Designing a minibinder against a DUF6884 domain-containing protein

A lone cysteine sits in a loop at the binding site of the target, a DUF6884 domain-containing protein. The starting design, a helical minibinder of 66 residues, lays a loop of its own against it, backbone to backbone.

Target sequence: MKIVLISCVSKKAPQPMQAEELYQSPLFVKSLAYAKKLKPDAIYILSALHHLLPLDKVTAPYNLTLNTMSKKERTEWGKKVVEQLKQVTNLEKDTFVILAGENYLTPIQSHLKHLELPLKGMKIGERLQFLTNKTA

Starting binder sequence: GMTPYEEFKAYLDMPELTPEELARINELEEILKARMRAGGLSELMIDAFDSGDDMSEATEAFLRRQ

Predicted complex (target, then binder):
Amino acid sequence: MKIVLISCVSKKAPQPMQAEELYQSPLFVKSLAYAKKLKPDAIYILSALHHLLPLDKVTAPYNLTLNTMSKKERTEWGKKVVEQLKQVTNLEKDTFVILAGENYLTPIQSHLKHLELPLKGMKIGERLQFLTNKTA
Amino acid sequence: GMTPYEEFKAYLDMPELTPEELARINELEEILKARMRAGGLSELMIDAFDSGDDMSEATEAFLRRQ
């Protein structure tokens, strides 16, 4: 299968809604649009609070980020995400397309056999332009 | 006028960037990263900024002063 993983962002809608509508930065919106154009078997959000989050899960806004966690806490977060992925994917055979920053990738990367990193080496402006061009 | 961080955010909200605007946002990113390092912010915080991932309230508050 082809699985897309998108990191969460700070800017959230003020009330509970489906996760794909909760996160409201241009980077997230463009990342999601690009992910849908890839026609993957599934798209998940990497959430600091909810770990592996389906797009249609009704989710309240929250103020937790991986970037204030200790290394131990980030490692434990990664273990929970991997356990959830095992339930819905094949970590050895499936391809994981990563639309997330290093802080969200690093705790899970060693568990995923086949990675695609289309944004690797890009600064944020370059990421925005790439995603815009791919979704135009 | 706009601060470097205010200008940076304004570009992030634009639907498309010209080559000149892309060059400017890249310049602003490097200025802001240098200020984050000088201000003692961790590489974890700088990496979040660089990737566009979520940021802590403390990091956002620091950047608003830049």
């Amino acid at each position: 299968m082809k699985i897309v993983l998108i990191s969460c962002v700070s800017k959230k809608a003020p009330q509970p809604m489906q996760a794909e509508e909760l996160y409201q930065s241009p980077l997230f919106v463009k990342s999601l649009a690009y992910a849908k154009k890839l026609k993957p078997d599934a798209i998940y959000i990497l959430s600091a609070l909810h770990h592996l989050l389906p797009l249609d899960k009704v989710t309240a806004p929250y103020n937790l980020t991986l970037n204030t966690m200790s290394k131990k806490e980030r490692t434990e977060w990664g273990k929970k995400v991997v356990e959830q992925l095992k339930q819905v994917t094949n970590l050895e055979k499936d391809t994981f397309v990563i639309l997330a920053g290093e802080n969200y990738l690093t705790p899970i990367q060693s568990h995923l056999k086949h990675l695609e990193l289309p944004l690797k080496g890009m600064k944020i402006g370059e990421r925005l332009q790439f995603l815009t061009n791919k979704t135009a | 006028g706009m601060t470097p961080y205010e200008e940076f955010k304004a570009y992030l909200d634009m639907p498309e960037l010209t080559p000149e605007e892309l060059a400017r946002i890249n310049e602003l990113e490097e200025i802001l990263k240098a200020r984050m390092r000088a201000g003692g912010l961790s590489e974890l915080m700088i990496d979040a900024f660089d990737s566009g991932d979520d940021m802590s309230e403390a990091t956002e508050a620091f950047l608003r002063r830049q």

Every structure and every change in binding described here is a computed prediction, not a measurement. Each mutant is made from the parent, the best design up to that point, and its mutations carry forward only if it becomes the new parent.

Mutant 1. The mutations are D to M at loop position 54 and E to L at position 57 in helix 4. Binder D54 lies along target C8, V9 and S10 and hydrogen-bonds to T65 and Y104, while binder E57 grazes target N63. If this pair is tested, it should come out ahead of the starting design, and it becomes the parent. The binder shifts, with M54 against target S10, N63, L64 and T65 and binder L57 making no lasting contact. Methionine's flexible, nonpolar chain plausibly suits these loops, though neither mutation is tried alone.

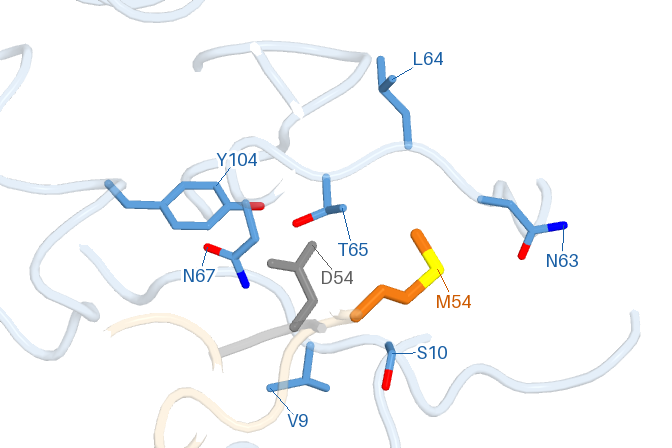
D to M at position 54 near target S10, N63, L64 and T65, with the old side chain gray, the new one orange and target residues blue. The close-ups each come from a single predicted structure, whose polar contacts are dashed; the discussion ignores those that don't recur across predictions.

Mutant 2. N to H at position 26 replaces a helix 2 residue that touches target K123 and hydrogen-bonds to the backbone of G125 and E126. The histidine mutant looks like a far worse binder than the parent in the prediction. It has no reliable placement on the target, so a poor fit of the bulkier ring against that backbone is only a guess.

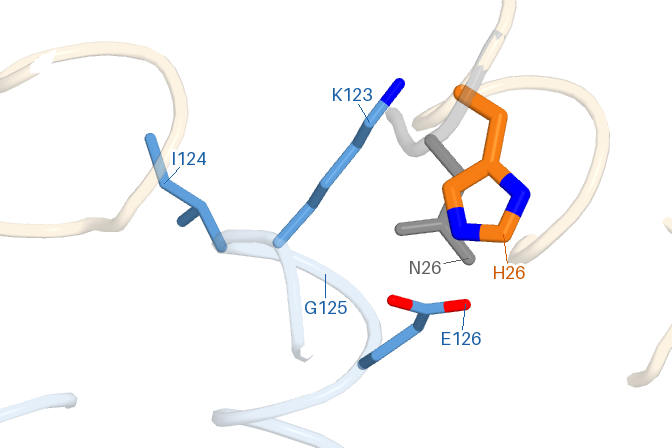
N to H at position 26, beside target K123, I124, G125 and E126.

Mutant 3. D to M at position 47 removes a helix 3 acid resting against target E102. The binder bearing it is predicted to engage the target less tightly than the parent does. M47 still meets E102, but binder I25 loses its packing with target I124, and binder N26 with target K123 and G125. Separating like charges might seem helpful, yet the loosening of helix 2 may outweigh it.

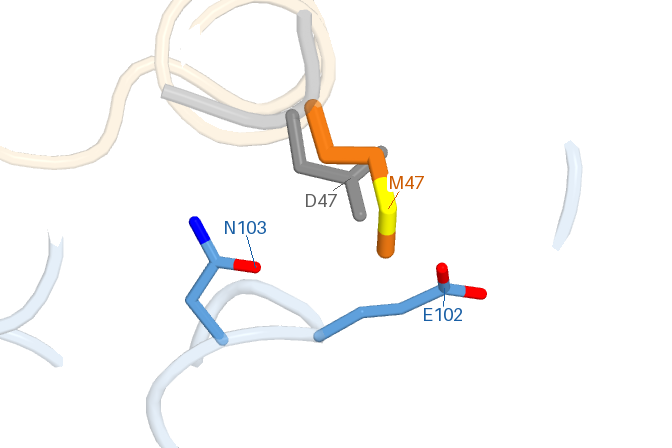
D to M at position 47, beside target E102 and N103.

Mutant 4. The mutation is D to Y at loop position 53, where aspartate hydrogen-bonds to target T65, Y104 and the backbone of S10. If tested, it should come out far behind the parent. The tyrosine reaches target S7, L27, A100, G101 and R127, but the binder moves, shedding helix 2 contacts and bringing its K33 near the like charge of target K123. The ring probably finds room only by displacing the rest of the interface.

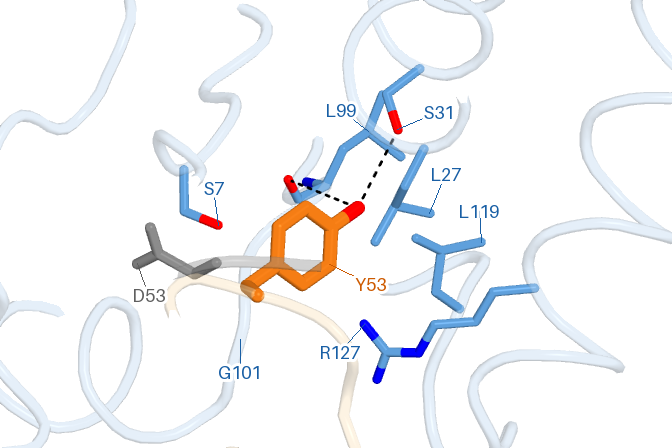
D to Y at position 53 near target S7, L27, G101 and R127, with the parent overlaid on the mutant's pose.

Mutant 5. D to I at position 47 comes with M to A at loop position 55. Binder D47 rests on target E102, and binder M55 brushes target T68. As modelled, this looks like a worse binder than the parent. I47 keeps the E102 contact and A55 skims target N67, while binder I25 and N26 again lose contacts. Both nonpolar replacements at 47 show this pattern, suggesting that aspartate indirectly helps seat helix 2.

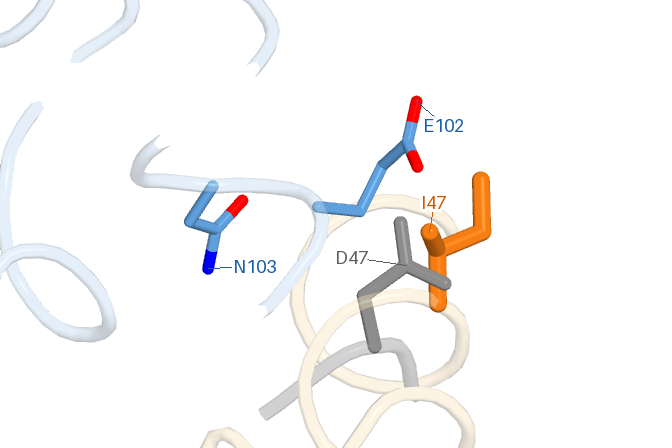
D to I at position 47, beside target E102 and N103.

Mutant 6. F to M at position 8 in helix 1 is paired with L to S at position 44 in helix 3. Binder F8 covers target I124, and binder L44 leans on target R74 and N103. This binder is expected to engage the target less tightly than the parent does. M8 still reaches I124, but S44 holds nothing and the binder shifts. Losing leucine's bulk is the likelier cause, although the methionine may contribute.

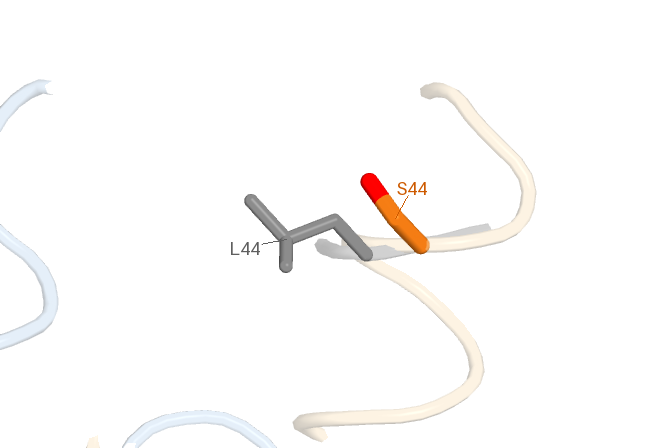
L to S at position 44, with the parent overlaid on the mutant's pose.

Mutant 7. M to Q at position 14 and P to V at position 15 alter the loop after helix 1. Binder M14 grazes target P26, and the backbone of binder P15 hydrogen-bonds to target K30. In a test, the pair should fall far behind the parent. No dependable complex emerges. Replacing a rigid proline and a nonpolar neighbor may leave the loop less well organized.

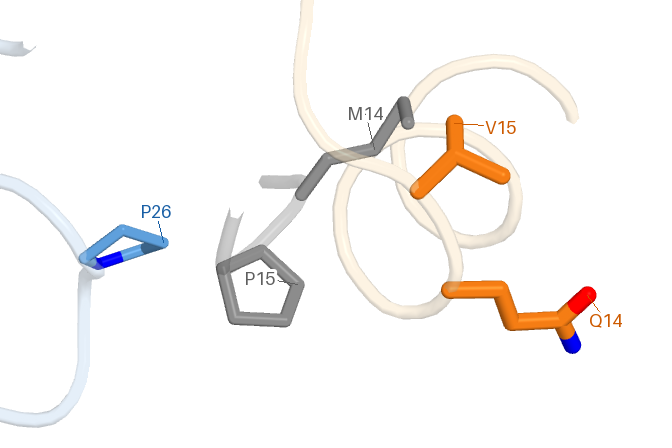
M to Q at position 14 and P to V at position 15 near target P26, overlaid on the parent's pose.

Mutant 8. L to Y at position 22 changes a helix 2 residue lying against target G125 and Q129. The tyrosine mutant looks like a better binder than the parent in the prediction, and takes its place. Y22 lies on target L128 and Q129 and hydrogen-bonds to T132. A broad ring with a polar tip seems to suit this partly polar helix, enough to offset contacts lost at target I124 and N103.

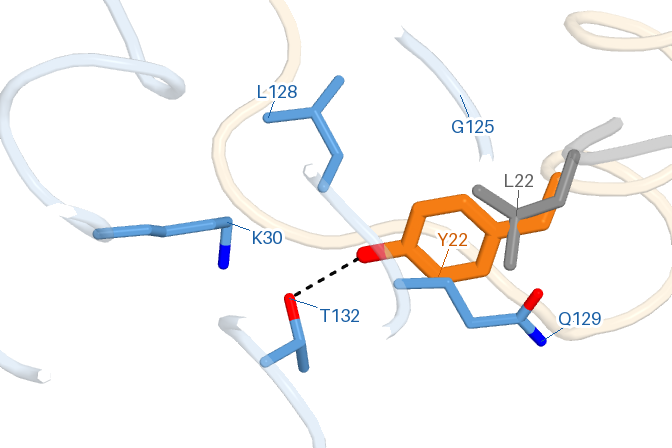
L to Y at position 22, beside target G125, L128, Q129 and T132.

Mutant 9. Y to F at position 22 removes the hydroxyl that bonds to target T132, and A to K at position 58 changes a helix 4 residue with no regular partner. The binder bearing both is predicted to hold the target less tightly than the parent does. F22 keeps target L128 and Q129 but not the bond, and K58 stays unengaged. The hydroxyl probably matters, though the lysine's effect is not separated and binder D50 also loses its salt bridge to target R127.

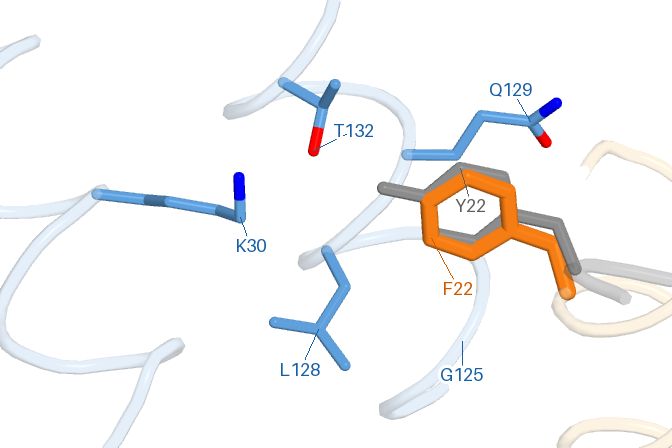
Y to F at position 22, beside target L128, Q129 and T132.

Mutant 10. Helix 3 receives M to D at position 45 and D to E at position 50. Binder M45 has no lasting contact, while binder D50 makes a salt bridge and a backbone hydrogen bond to target R127. If tested, this mutant should come out ahead of the parent, and both mutations carry forward. D45 stays free, E50 keeps only the backbone bond, and binder Y22 gains target G125. These contacts do not readily explain the improvement.

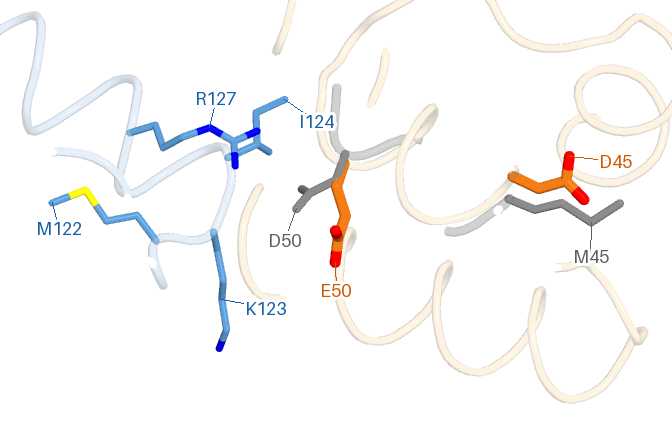
M to D at position 45 and D to E at position 50, with target M122, K123, I124 and R127.

Mutant 11. G to Y at position 52 and S to T at position 56 both fall in the loop after helix 3. The glycine just reaches target V9 and S10, and the serine target T68. The modelled mutant looks like a much worse binder than the parent. Neither new residue finds a partner, and the binder shifts, losing contacts with target N67, I124 and R127. The loop may need glycine's small size or backbone freedom.

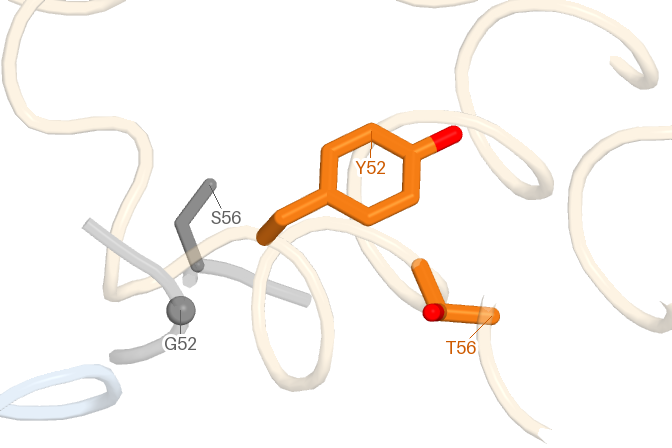
G to Y at position 52 and S to T at position 56, with the parent overlaid on the mutant's pose.

Mutant 12. A to E at position 48 enlarges a helix 3 residue that sits against target N67. The binder bearing it is computed to engage the target less tightly than the parent does. E48 keeps that contact and adds a hydrogen bond to target T65, but binder M54 loses its backbone bond to target N67. Glutamate may be competing with the binder's own loop for this patch.

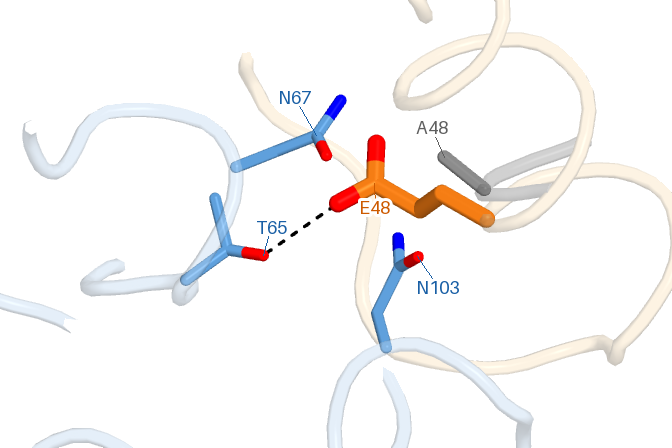
A to E at position 48, beside target T65, N67 and N103.

Mutant 13. P to W at position 15 is combined with N to K at position 26. The proline's backbone bonds to target K30, and the asparagine bonds to the backbone of target G125 and E126. If this pair is tested, it should finish ahead of the parent, which it replaces. W15 keeps the backbone bond and spreads over target P26, V29 and K30, whereas binder K26 has no stable contact. The indole's added nonpolar packing is the likely gain, though it is not isolated, and the asparagine's bonds appear dispensable in this setting.

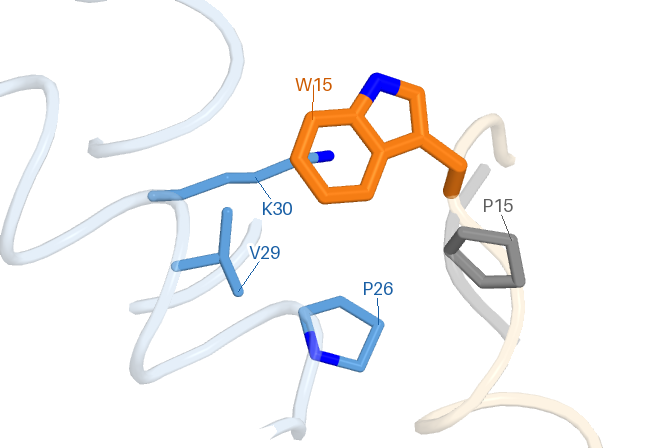
P to W at position 15, beside target P26, V29 and K30.

Mutant 14. The mutations are L to E at position 12 in helix 1 and E to K at position 50. Binder L12 covers target I124, while binder E50 lies along target K123 and pairs with the I124 backbone. This looks like a far worse binder than the parent, with no convincing arrangement predicted. An acid against isoleucine and a lysine beside lysine could each be responsible.

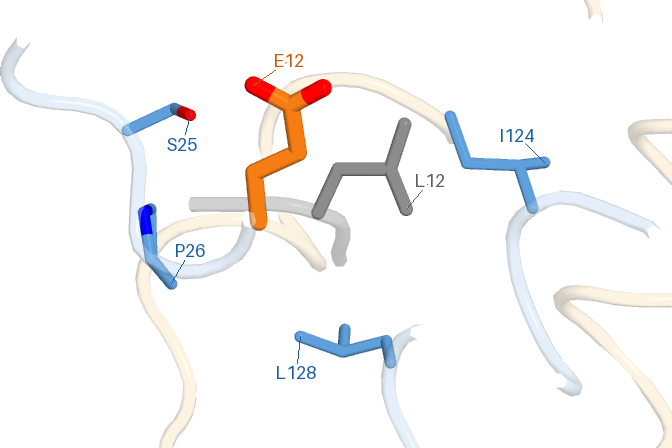
L to E at position 12 near target S25, P26, I124 and L128, overlaid on the parent's pose.

Mutant 15. L to E at position 44 accompanies M to E at position 54. The leucine touches target N67, R74 and N103, and the methionine nestles among target C8 to S10, K12 and Y62 to L64. The binder bearing both acids is expected to engage the target less tightly than the parent does. E44 merely grazes target K71, and E54 hydrogen-bonds to target S10 but leaves Y62 to L64. Polar bonds apparently fail to repay the lost packing, at either or both sites.

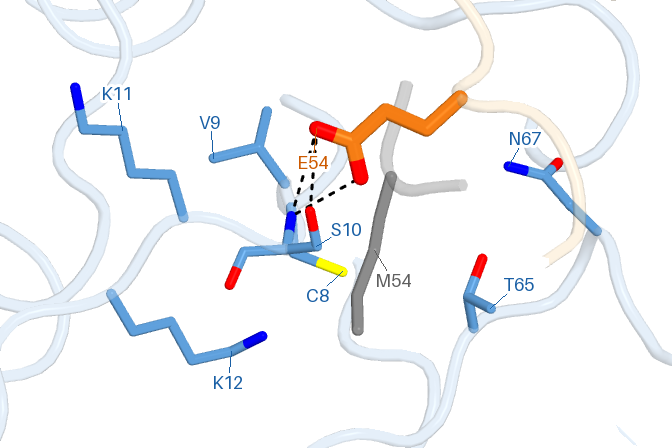
M to E at position 54, beside target C8, V9, S10, K12 and N67.

Mutant 16. F to L at position 49 changes a helix 3 residue in only light contact with target I124. If tested, it should land far behind the parent. The binder cannot be placed with confidence, which so slight a contact does not explain. The ring may instead support the binder's own fold.

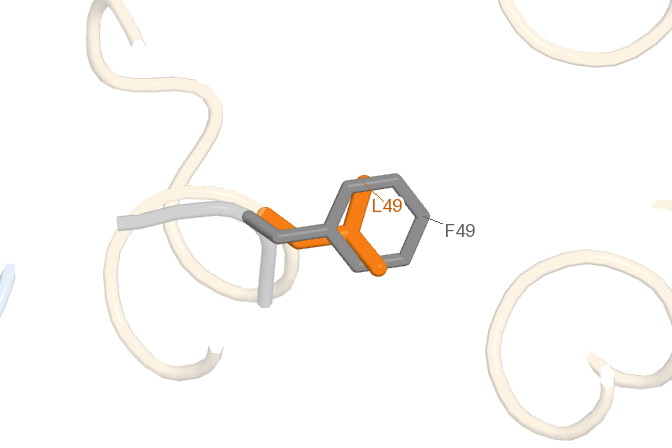
F to L at position 49, overlaid on the parent's pose.

Mutant 17. Y to Q at position 22 is joined by D to Y at position 53. Binder Y22 rests on target L128 and Q129, and binder D53 now hydrogen-bonds to target S7 and the G101 backbone. In the prediction, this looks like a far worse binder than the parent, and its position on the target is uncertain. Mutant 4 suggests that tyrosine at 53 could suffice, and losing the ring at 22 may add to the cost.

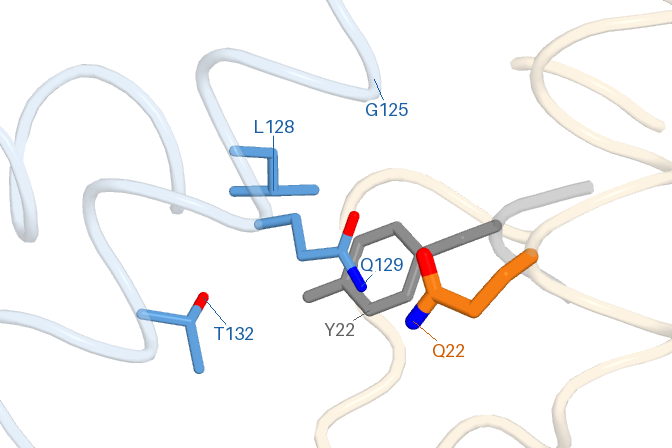
Y to Q at position 22 near target G125, L128, Q129 and T132, overlaid on the parent's pose.

Mutant 18. D to G at position 45 comes with M to R at position 55. The aspartate brushes target N67, and the methionine's backbone bonds to target S10. This binder is predicted to engage the target far less tightly than the parent does, leaving no trustworthy contacts to inspect. Glycine may weaken helix 3, or arginine may be repelled by target K12.

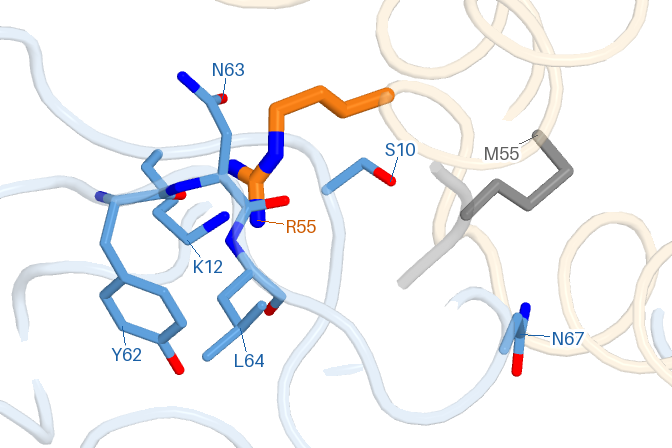
M to R at position 55 near target S10, K12, Y62 and N63, overlaid on the parent's pose.

Mutant 19. I to S at position 25 in helix 2 is paired with L to T at position 44. Binder I25 skims target G125, and binder L44 sits against target N67, R74 and N103. If tested, the pair should come out far behind the parent. No clear binding mode is found. Both mutations trade nonpolar bulk for a small hydroxyl side chain, which could cost packing at the interface or within the binder.

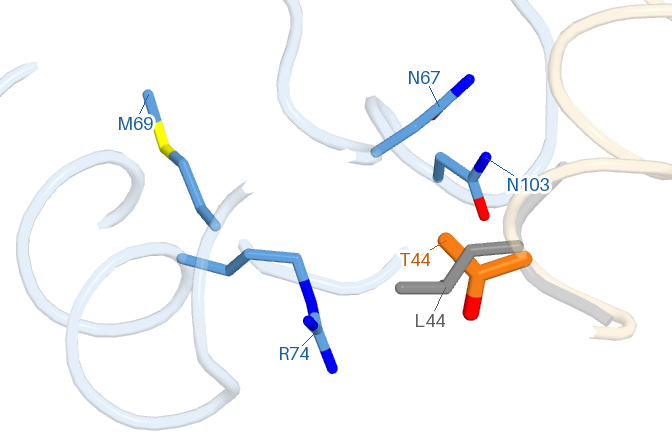
L to T at position 44 near target N67, M69, R74 and N103, overlaid on the parent's pose.

The best design overall is mutant 13, predicted to bind far better than the start, with a confidently modelled interface. It carries P to W at position 15, L to Y at 22, N to K at 26, M to D at 45, D to E at 50, D to M at 54 and E to L at 57.

Final binder sequence: GMTPYEEFKAYLDMWELTPEEYARIKELEEILKARMRAGGLSELDIDAFESGDMMSLATEAFLRRQ

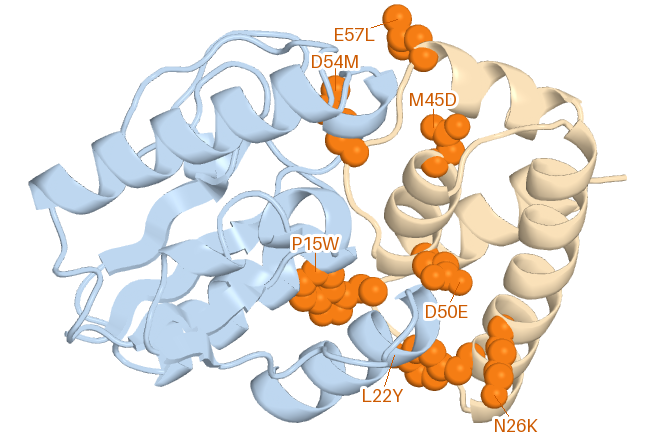
The final complex, with the target pale blue, the binder pale orange and side chains that differ from the start as orange spheres.

Around target C8, the predictions favor a binder loop that pairs with the backbone and offers both a polar and a nonpolar side chain. Position 53 suits a small acid bonding to target S7 and G101, and position 54 a methionine reaching from target C8 across to Y62, N63 and L64. On the target's helices they favor aromatic rings: tryptophan at binder position 15 over target P26, V29 and K30, and tyrosine at 22 over target L128 and Q129. Of the gains, only the tyrosine's is shown by a single mutation. The favored designs also keep binder F8 and L12 on target I124, binder L44 against target R74 and N103, and an acid at position 50.

The predictions disfavor a bulky ring at binder position 53, nonpolar replacements at 47, glutamate at 48, histidine at 26 and leucine in place of F49. With less certainty, since the evidence comes from paired mutations, they argue against polar residues at 44, acids at 12 or 54, positive charges at 50 or 55, and replacing binder I25 or G52, however lightly these touch the target.